Engineer: Let's go through one nanobody against a PKD domain-containing protein from Agromyces, which may be shown here as a single domain.
Target sequence: MQRSQPRPEPVGEFDSDEAEPDAPARPTAPPSDLCSPLDLADCVFVGAEPEPAPAGEPAVTMRDIASFRPGAPGNAMEPSGWAVVGLPANFMAEASVQTRSGTLLGRSAEVRFHPVGYRWTHSDGAAVQASAPGATWEQLGQAEFTATATSHAYAASGEYTVDLTVVYVAEYRFDGSVWRWIDGTLSVPGAPQSVLVGEFDTVLVTGDCHAAPDGPGC
Starting nanobody: QVQLVESGGGLVQAGGSLRLSCAASGATSSLKIMTWFRQAPGKEREFVAAVGTTRGLTTYLPSVKGRFTISRDNAKNTVYLQMSSLKPEDTAVYYCGGATKISLFKASLYDYWGQGTQVTVSS

Structure prediction before any mutation:
Amino acid sequence: MQRSQPRPEPVGEFDSDEAEPDAPARPTAPPSDLCSPLDLADCVFVGAEPEPAPAGEPAVTMRDIASFRPGAPGNAMEPSGWAVVGLPANFMAEASVQTRSGTLLGRSAEVRFHPVGYRWTHSDGAAVQASAPGATWEQLGQAEFTATATSHAYAASGEYTVDLTVVYVAEYRFDGSVWRWIDGTLSVPGAPQSVLVGEFDTVLVTGDCHAAPDGPGC
Amino acid sequence: QVQLVESGGGLVQAGGSLRLSCAASGATSSLKIMTWFRQAPGKEREFVAAVGTTRGLTTYLPSVKGRFTISRDNAKNTVYLQMSSLKPEDTAVYYCGGATKISLFKASLYDYWGQGTQVTVSS
Repeated sequence: MQRSQPRPEPVGEFDSDEAEPDAPARPTAPPSDLCSPLDLADCVFVGAEPEPAPAGEPAVTMRDIASFRPGAPGNAMEPSGWAVVGLPANFMAEASVQTRSGTLLGRSAEVRFHPVGYRWTHSDGAAVQASAPGATWEQLGQAEFTATATSHAYAASGEYTVDLTVVYVAEYRFDGSVWRWIDGTLSVPGAPQSVLVGEFDTVLVTGDCHAAPDGPGC
Repeated sequence: QVQLVESGGGLVQAGGSLRLSCAASGATSSLKIMTWFRQAPGKEREFVAAVGTTRGLTTYLPSVKGRFTISRDNAKNTVYLQMSSLKPEDTAVYYCGGATKISLFKASLYDYWGQGTQVTVSS
């Protein structure tokens, strides 16, 4: 989503040395306890504050970097393409830090995108939000068909789709410069994932797909 | 109430292609999924591919994914299995199954069955 115009930093709101004239723009504090997986707008900065733009230069905005947009993230699941009624299916985003080069405001530049939020929208009406991309059951050390932070259980058999949106924050640098954060976020959709959800005999569990990946149901 | 009839089997050399058909008749509006299974001599019936009847979503046995394509012609109530890059290990009797609830991999959960069509892949 394109944000409205970047807000210039008010000079003089810094209160170090109360008698000082206009102090340098105060570093923006990272979002404190408002940085939750369900409210990703407040989680965009974790760690050290980025350096402000040099004096006399306008701040770079998300609109300015539209041509650097990262590629569509992957939208994976296990089991692959199917699920069992009432049991969790596990969803994973395939998104990474991406650096793109190009021309920014007439100058050679790089833009680096960091994924910070993930939203799966299921066609049964459910939505799942997370601050991490998810991981396989094996990577998590969990049994198959158990809940994860990015899982979903379908209540009825049927044919469903799942859309992924990845939220990025971005930083830029011109050749030879330091990285500077860009205010706002960028939401990038992934390809839809299709899910065929069916009934399962509760007495019989299919074989271990990790040990026999060519087996039925894998 | 539902009758399923398979056709299109035969003898083909390795690397070849076949298209199987499964024509459904009777109370076909009750079907939620149609599925191909196969059974090689001395083995249990094995899931191959399924297609949902509402949106046409599909799933496949991993060893056939990319080589086989299941599809459905809603107007004809017919499901196809397009098989390409066939291997000798694909030799089996292929059965069409139908169910009134989506049941993916377990043959015992299917309500209706055809009589099967033989596929033989020679070296």
How does the starting design sit?

Analyst: In the model, it leans on the target with CDR2 and CDR3. Numbers run sequentially along each chain. In CDR2, the backbone of binder residues 53 to 57 hydrogen-bonds to target Glu159, while Leu57 and Thr59 lie against target Leu196. In CDR3, Ile102 and Leu104 cover target Leu196 and Gly198, Phe105 meets target Trp82, and Lys101 forms a salt bridge with target Glu199. All of this is computed: a score taken from a predicted structure, not a lab assay, decides whether a candidate counts as better.

Engineer: The first candidate carries Gly52Leu, Arg55Asn, Ile102Gly and Leu104Ala. Gly52 only brushes target Glu159, and Arg55 bonds to it through its backbone and rests on it. Ile102 covers target Gly158, Leu196 and Gly198 and pairs backbone to backbone with Glu199; Leu104 covers Trp82, Leu196 and Gly198. What happens?

Analyst: Predicted affinity is lower, so the baseline stays. The model settles on no reliable placement, so new contacts can't be read. Gly102 and Ala104 strip apolar bulk from CDR3, a likely factor, though four changes came together.

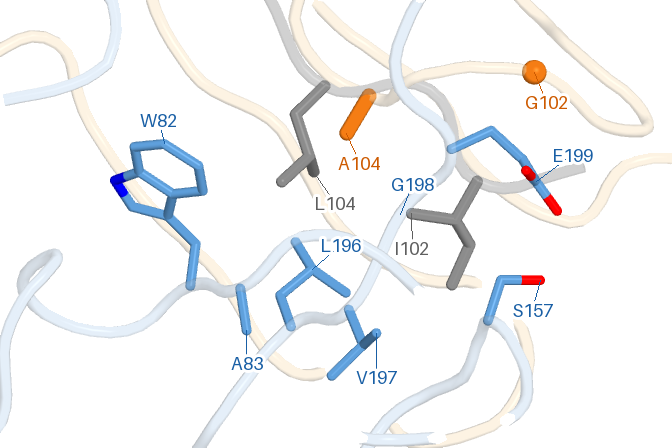
Ile102Gly and Leu104Ala laid onto the earlier design's pose, with old side chains gray, new ones orange, and target residues Trp82, Ala83, Ser157, Leu196, Val197, Gly198 and Glu199 blue. The close-ups each come from a single predicted structure, whose polar contacts are dashed; the description keeps to bonds found in a majority of the models.

Engineer: Next come Thr58Ser, Leu104Ile, Phe105Tyr and Lys106Arg. Thr58 grazes target Leu196, Leu104 sits as before, Phe105 lies on target Trp82 and Gly217, and Lys106 rests on target Leu204.

Analyst: This one is expected to be a weaker binder, and the baseline is kept. Again the pose is too uncertain to give contacts. All four swaps are conservative, and the old contacts don't explain the loss.

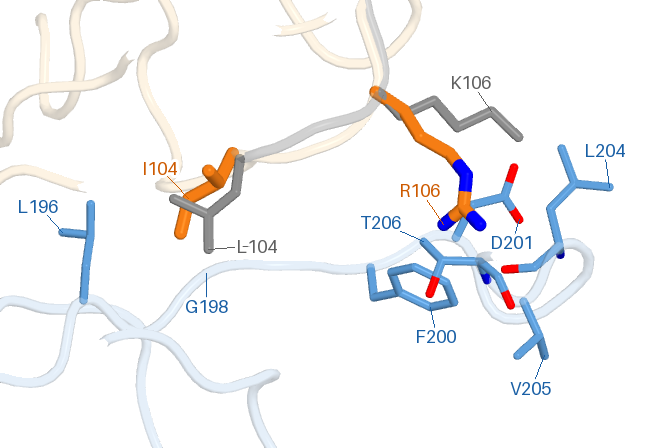
Lys106Arg and Leu104Ile laid onto the earlier design's pose, with target residues Leu196, Gly198, Phe200, Asp201, Leu204, Val205 and Thr206.

Engineer: Now Leu104Tyr with Lys106Arg. The old residues are the same Leu104, against target Trp82, Leu196 and Gly198, and Lys106, on target Leu204.

Analyst: Predicted binding is weaker; the baseline doesn't move. No dependable pose emerges. Tyr104 is bulkier and more polar than leucine, which may suit this apolar spot poorly, but Lys106Arg came with it.

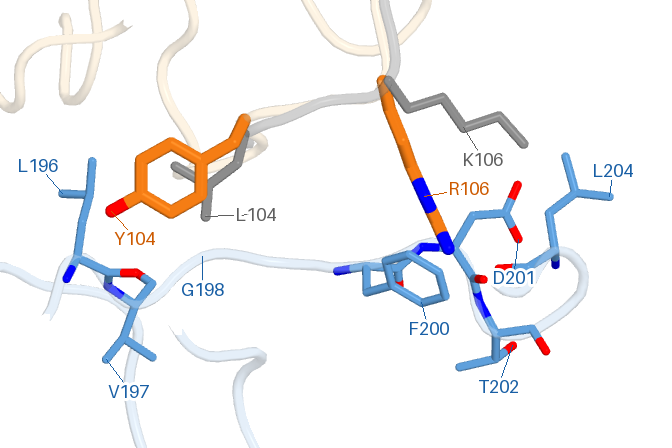
Lys106Arg and Leu104Tyr laid onto the earlier design's pose, with target residues Leu196, Val197, Gly198, Phe200, Asp201, Thr202 and Leu204.

Engineer: Then Thr53Ser, Leu57Gln, Thr59Val and Ser103Asp. Thr53 and Leu57 both bond to target Glu159 by backbone, and Leu57 also covers target Glu159, Ser194 and Leu196. Thr59 touches Leu196, and Ser103 skims target Glu199.

Analyst: The set is predicted to be harmful and is dropped. Its placement is unresolved. One plausible contributor is Gln57, which puts a polar side chain where leucine met target Leu196.

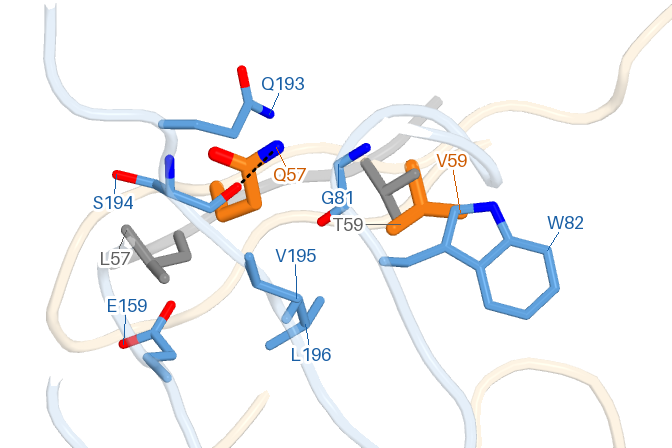
Leu57Gln and Thr59Val, with target residues Gly81, Trp82, Glu159, Gln193, Ser194, Val195 and Leu196.

Engineer: What about Gly52Lys with Thr53Ser? Gly52 is barely in reach of target Glu159, and Thr53 gives it a backbone hydrogen bond.

Analyst: Predicted affinity drops, so the baseline holds. The contacts don't explain why: a lysine near target Glu159 looks favorable on charge alone, yet the model finds no trustworthy pose.

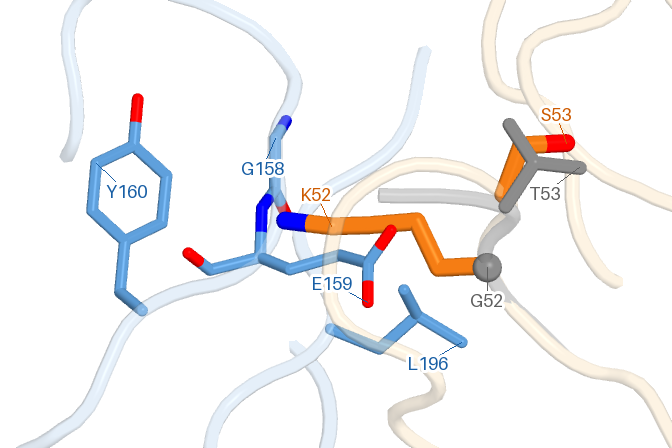
Gly52Lys and Thr53Ser laid onto the earlier design's pose, with target residues Gly158, Glu159, Tyr160 and Leu196.

Engineer: The next candidate has Arg55Lys, Leu57Tyr, Ile102Thr and Ser103Pro. Arg55 and Leu57 both use their backbone and side chain on target Glu159, with Leu57 reaching Ser194 and Leu196. Ile102 has its apolar contacts and the backbone pairing with target Glu199, which Ser103 just skims.

Analyst: It is expected to be a weaker binder and isn't carried forward. The interface can't be read with confidence. Thr102 is smaller and more polar than isoleucine, so poorer cover of target Leu196 may contribute, but nothing here isolates it.

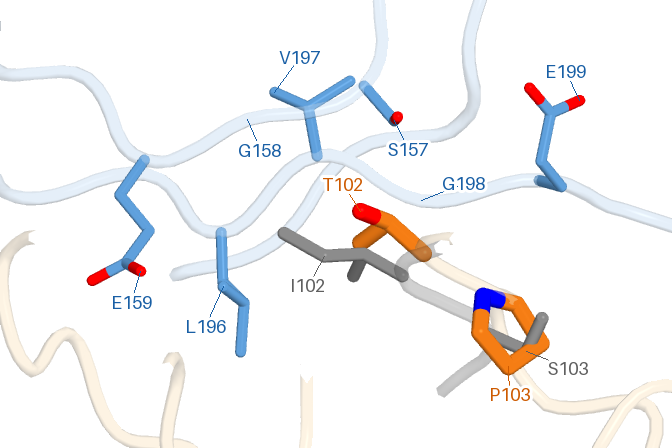
Ile102Thr and Ser103Pro laid onto the earlier design's pose, with target residues Ser157, Gly158, Glu159, Leu196, Val197, Gly198 and Glu199.

Engineer: Now Gly52Lys, Thr59Tyr, Ile102Ala and Phe105Thr. Gly52 hardly meets target Glu159, Thr59 touches Leu196, Ile102 covers Gly158, Leu196 and Gly198 beside its backbone pairing with Glu199, and Phe105 lies on Trp82 and Gly217.

Analyst: Predicted binding is weaker, and the baseline remains the starting design. No firm pose is available. Thr105 gives up the aromatic ring that faced target Trp82, which probably costs something, though three other changes share the blame.

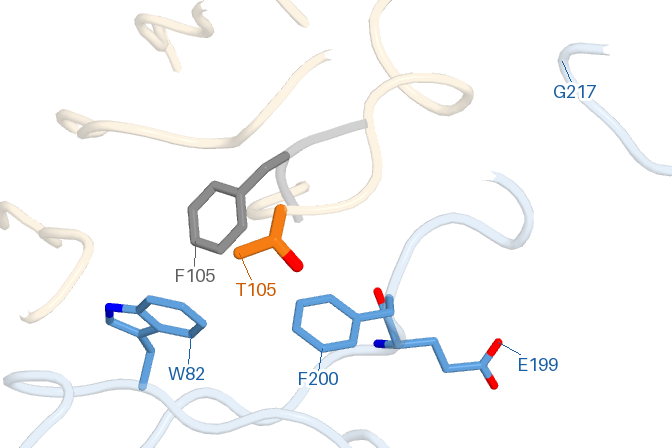
Phe105Thr, with target residues Trp82, Glu199, Phe200 and Gly217.

Engineer: A single change next: Thr54Glu. Thr54 bonds to target Glu159 through its backbone.

Analyst: Predicted affinity is higher, and Glu54 joins the baseline. The backbone hydrogen bond survives, but the new side chain sits near target Glu159, a like charge. The contacts therefore don't explain the gain.

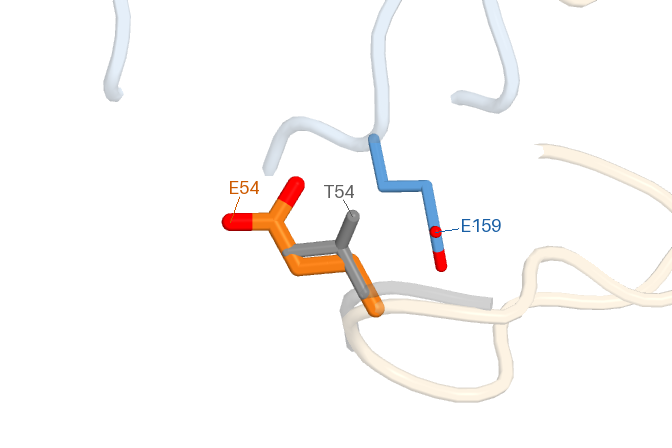
Thr54Glu, with target residue Glu159.

Engineer: On that new baseline, Ser103Pro alone. Ser103 only skims target Glu199.

Analyst: This is predicted to be strongly harmful, and it is rejected. The pose is lost to uncertainty. Ser103 has little contact to lose, so the drop may come from proline's rigid ring disturbing the loop.

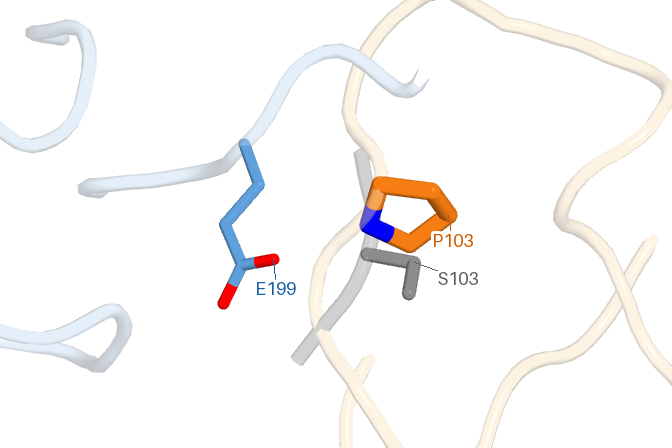
Ser103Pro, with target residue Glu199.

Engineer: Next, Arg55Leu with Lys106Ser. Arg55 bonds by backbone to target Glu159 and rests on it; in the current baseline, Lys106 merely grazes target Asp201.

Analyst: The pair is expected to make a stronger binder and becomes the baseline. Leu55 keeps both contacts with target Glu159, and Ser106 still only grazes Asp201. Elsewhere, the binder's Leu61 and Phe105 now touch target Pro216, and Ser108 hydrogen-bonds to Asp201. The added apolar contact may help, but credit can't be split between the two changes.

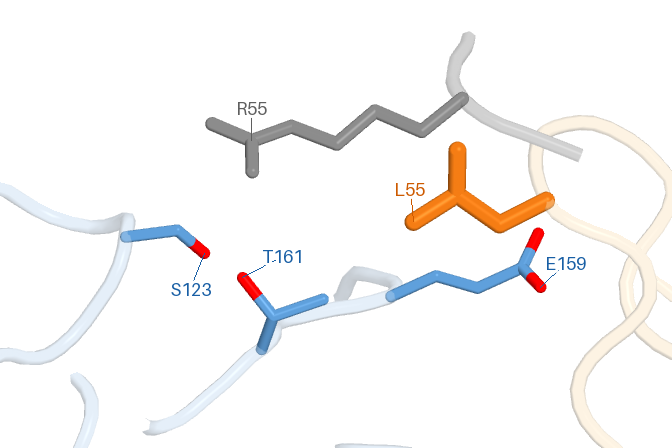
Arg55Leu, with target residues Ser123, Glu159 and Thr161.

Engineer: Now Leu104Val by itself. Leu104 covers target Trp82, Leu196 and Gly198.

Analyst: Predicted affinity is much lower; leucine stays in the baseline. The model offers no reliable new contacts. Valine is smaller, so it probably fills this apolar spot less well.

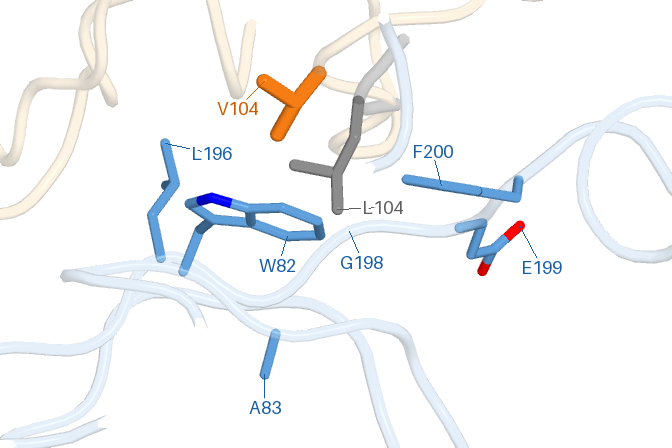
Leu104Val, with target residues Trp82, Ala83, Leu196, Gly198, Glu199 and Phe200.

Engineer: Then Leu57Ile and Ser103Val. Leu57 bonds by backbone to target Glu159 and covers Glu159, Ser194 and Val195, while Ser103 lightly meets Glu199.

Analyst: Together they are predicted to be helpful, and both are carried forward. Ile57 keeps its backbone bond and now also touches target Tyr160 and Leu196. Val103 still has only slight contact with Glu199. The binder's Phe47 gains target Pro216, while Ser108 loses its bond to Asp201. Wider apolar contact from Ile57 is a likely reason, not an isolated one.

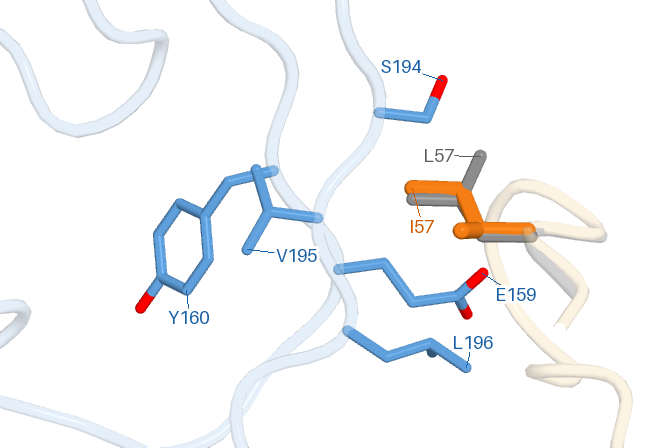
Leu57Ile, with target residues Glu159, Tyr160, Ser194, Val195 and Leu196.

Engineer: Four changes next: Lys32Arg, Thr59Gln, Ile102Met and Ser108Glu. Lys32 barely reaches target Glu159, Thr59 touches Leu196, Ile102 covers Gly158, Val197 and Gly198 and pairs by backbone with Glu199, and Ser108 has no steady contact.

Analyst: Predicted binding is stronger, and all four enter the baseline. Arg32 hydrogen-bonds to target Ser157, including its backbone, and Gln59 bonds to the backbone of target Ser80. Met102 keeps the Glu199 pairing and covers Ser157, Gly158 and Gly198; Glu108 just grazes Val205. Against that, Ile57 loses Val195 and Lys101 loses its salt bridge with Glu199. The new polar contacts may outweigh those losses, but no single change can be credited.

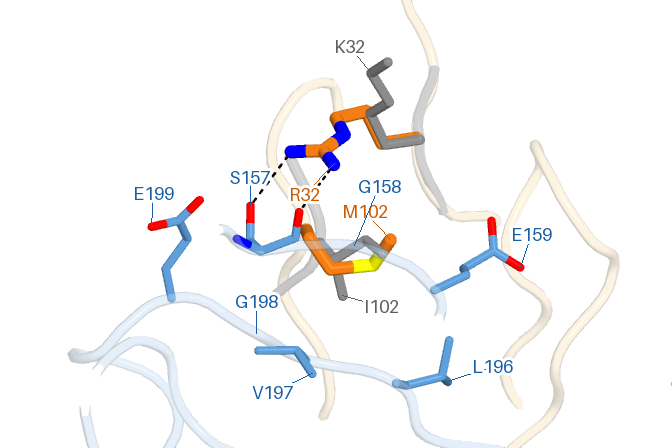
Ile102Met and Lys32Arg, with target residues Ser157, Gly158, Glu159, Leu196, Val197, Gly198 and Glu199.

Engineer: Now Arg32Lys, Glu54Lys, Leu55Arg and Met102Gly. Arg32 holds target Ser157; Glu54 and Leu55 bond by backbone to target Glu159, with Leu55 also resting on it. Met102 has the contacts you just described.

Analyst: It is expected to be a far weaker binder, so the baseline stands. No pose can be trusted. Gly102 removes the whole methionine side chain, a probable part of the loss, but the four effects can't be separated.

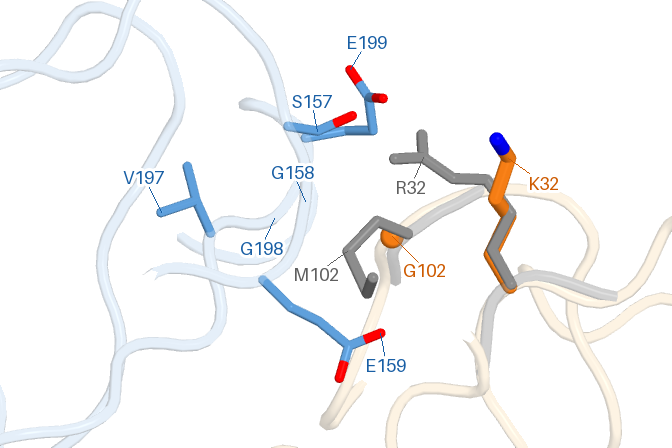
Met102Gly and Arg32Lys laid onto the earlier design's pose, with target residues Ser157, Gly158, Glu159, Val197, Gly198 and Glu199.

Engineer: Last, Gln59Asp alone. Gln59 hydrogen-bonds to the backbone of target Ser80.

Analyst: Predicted affinity is lower, and Gln59 is kept. Asp59 only grazes target Ser80, Trp82 and Leu196, and the hydrogen bond is gone. Aspartate is shorter and charged, which probably explains the lost contact.

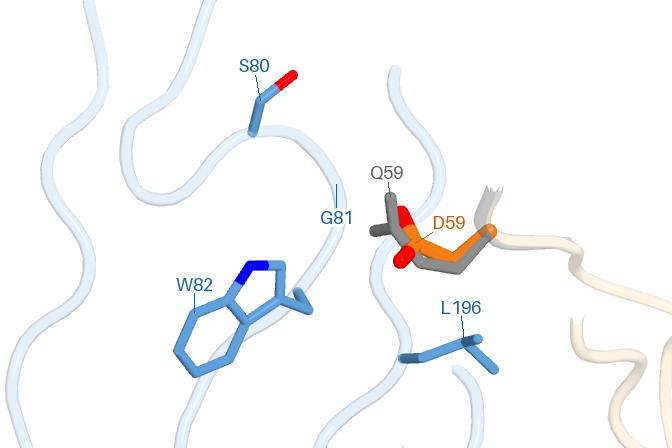
Gln59Asp, with target residues Ser80, Gly81, Trp82 and Leu196.

Engineer: So which design finishes on top?

Analyst: The one with Lys32Arg, Thr54Glu, Arg55Leu, Leu57Ile, Thr59Gln, Ile102Met, Ser103Val, Lys106Ser and Ser108Glu. Its predicted affinity is much higher than the starting design's.
Final design: QVQLVESGGGLVQAGGSLRLSCAASGATSSLRIMTWFRQAPGKEREFVAAVGTELGITQYLPSVKGRFTISRDNAKNTVYLQMSSLKPEDTAVYYCGGATKMVLFSAELYDYWGQGTQVTVSS

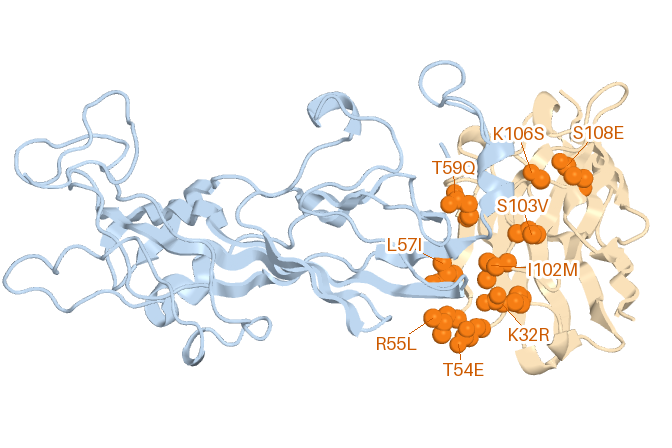
The whole final complex, with the target pale blue, the binder pale orange, and the side chains that differ from the start as orange spheres.

Engineer: What does this target want from a binder?

Analyst: The predictions favor a CDR2 backbone that holds target Glu159, with an apolar side chain at 57: isoleucine came with a gain, glutamine and tyrosine with losses. Leucine at 55 also arrived in a helpful pair. Glutamate at 54 helped on its own, for reasons the contacts don't show. At 59, glutamine is favored over aspartate, which was tested alone.

In CDR3, keep Leu104: valine alone was strongly harmful, and alanine, isoleucine and tyrosine all sat in losing sets. Position 102 seems to want a sizeable apolar side chain, since methionine came with a gain and glycine, alanine and threonine with losses. Phe105 is best left aromatic and unaltered, as both tyrosine and threonine appeared in weaker sets. Avoid proline at 103. Arginine at 32, reaching target Ser157, looks useful but was never isolated. Changes at Gly52 and Thr53 appeared only in losing sets, so leaving them alone is the cautious choice. Around the edge, the binder's Phe47, Leu61 and Phe105 give target Pro216 apolar company.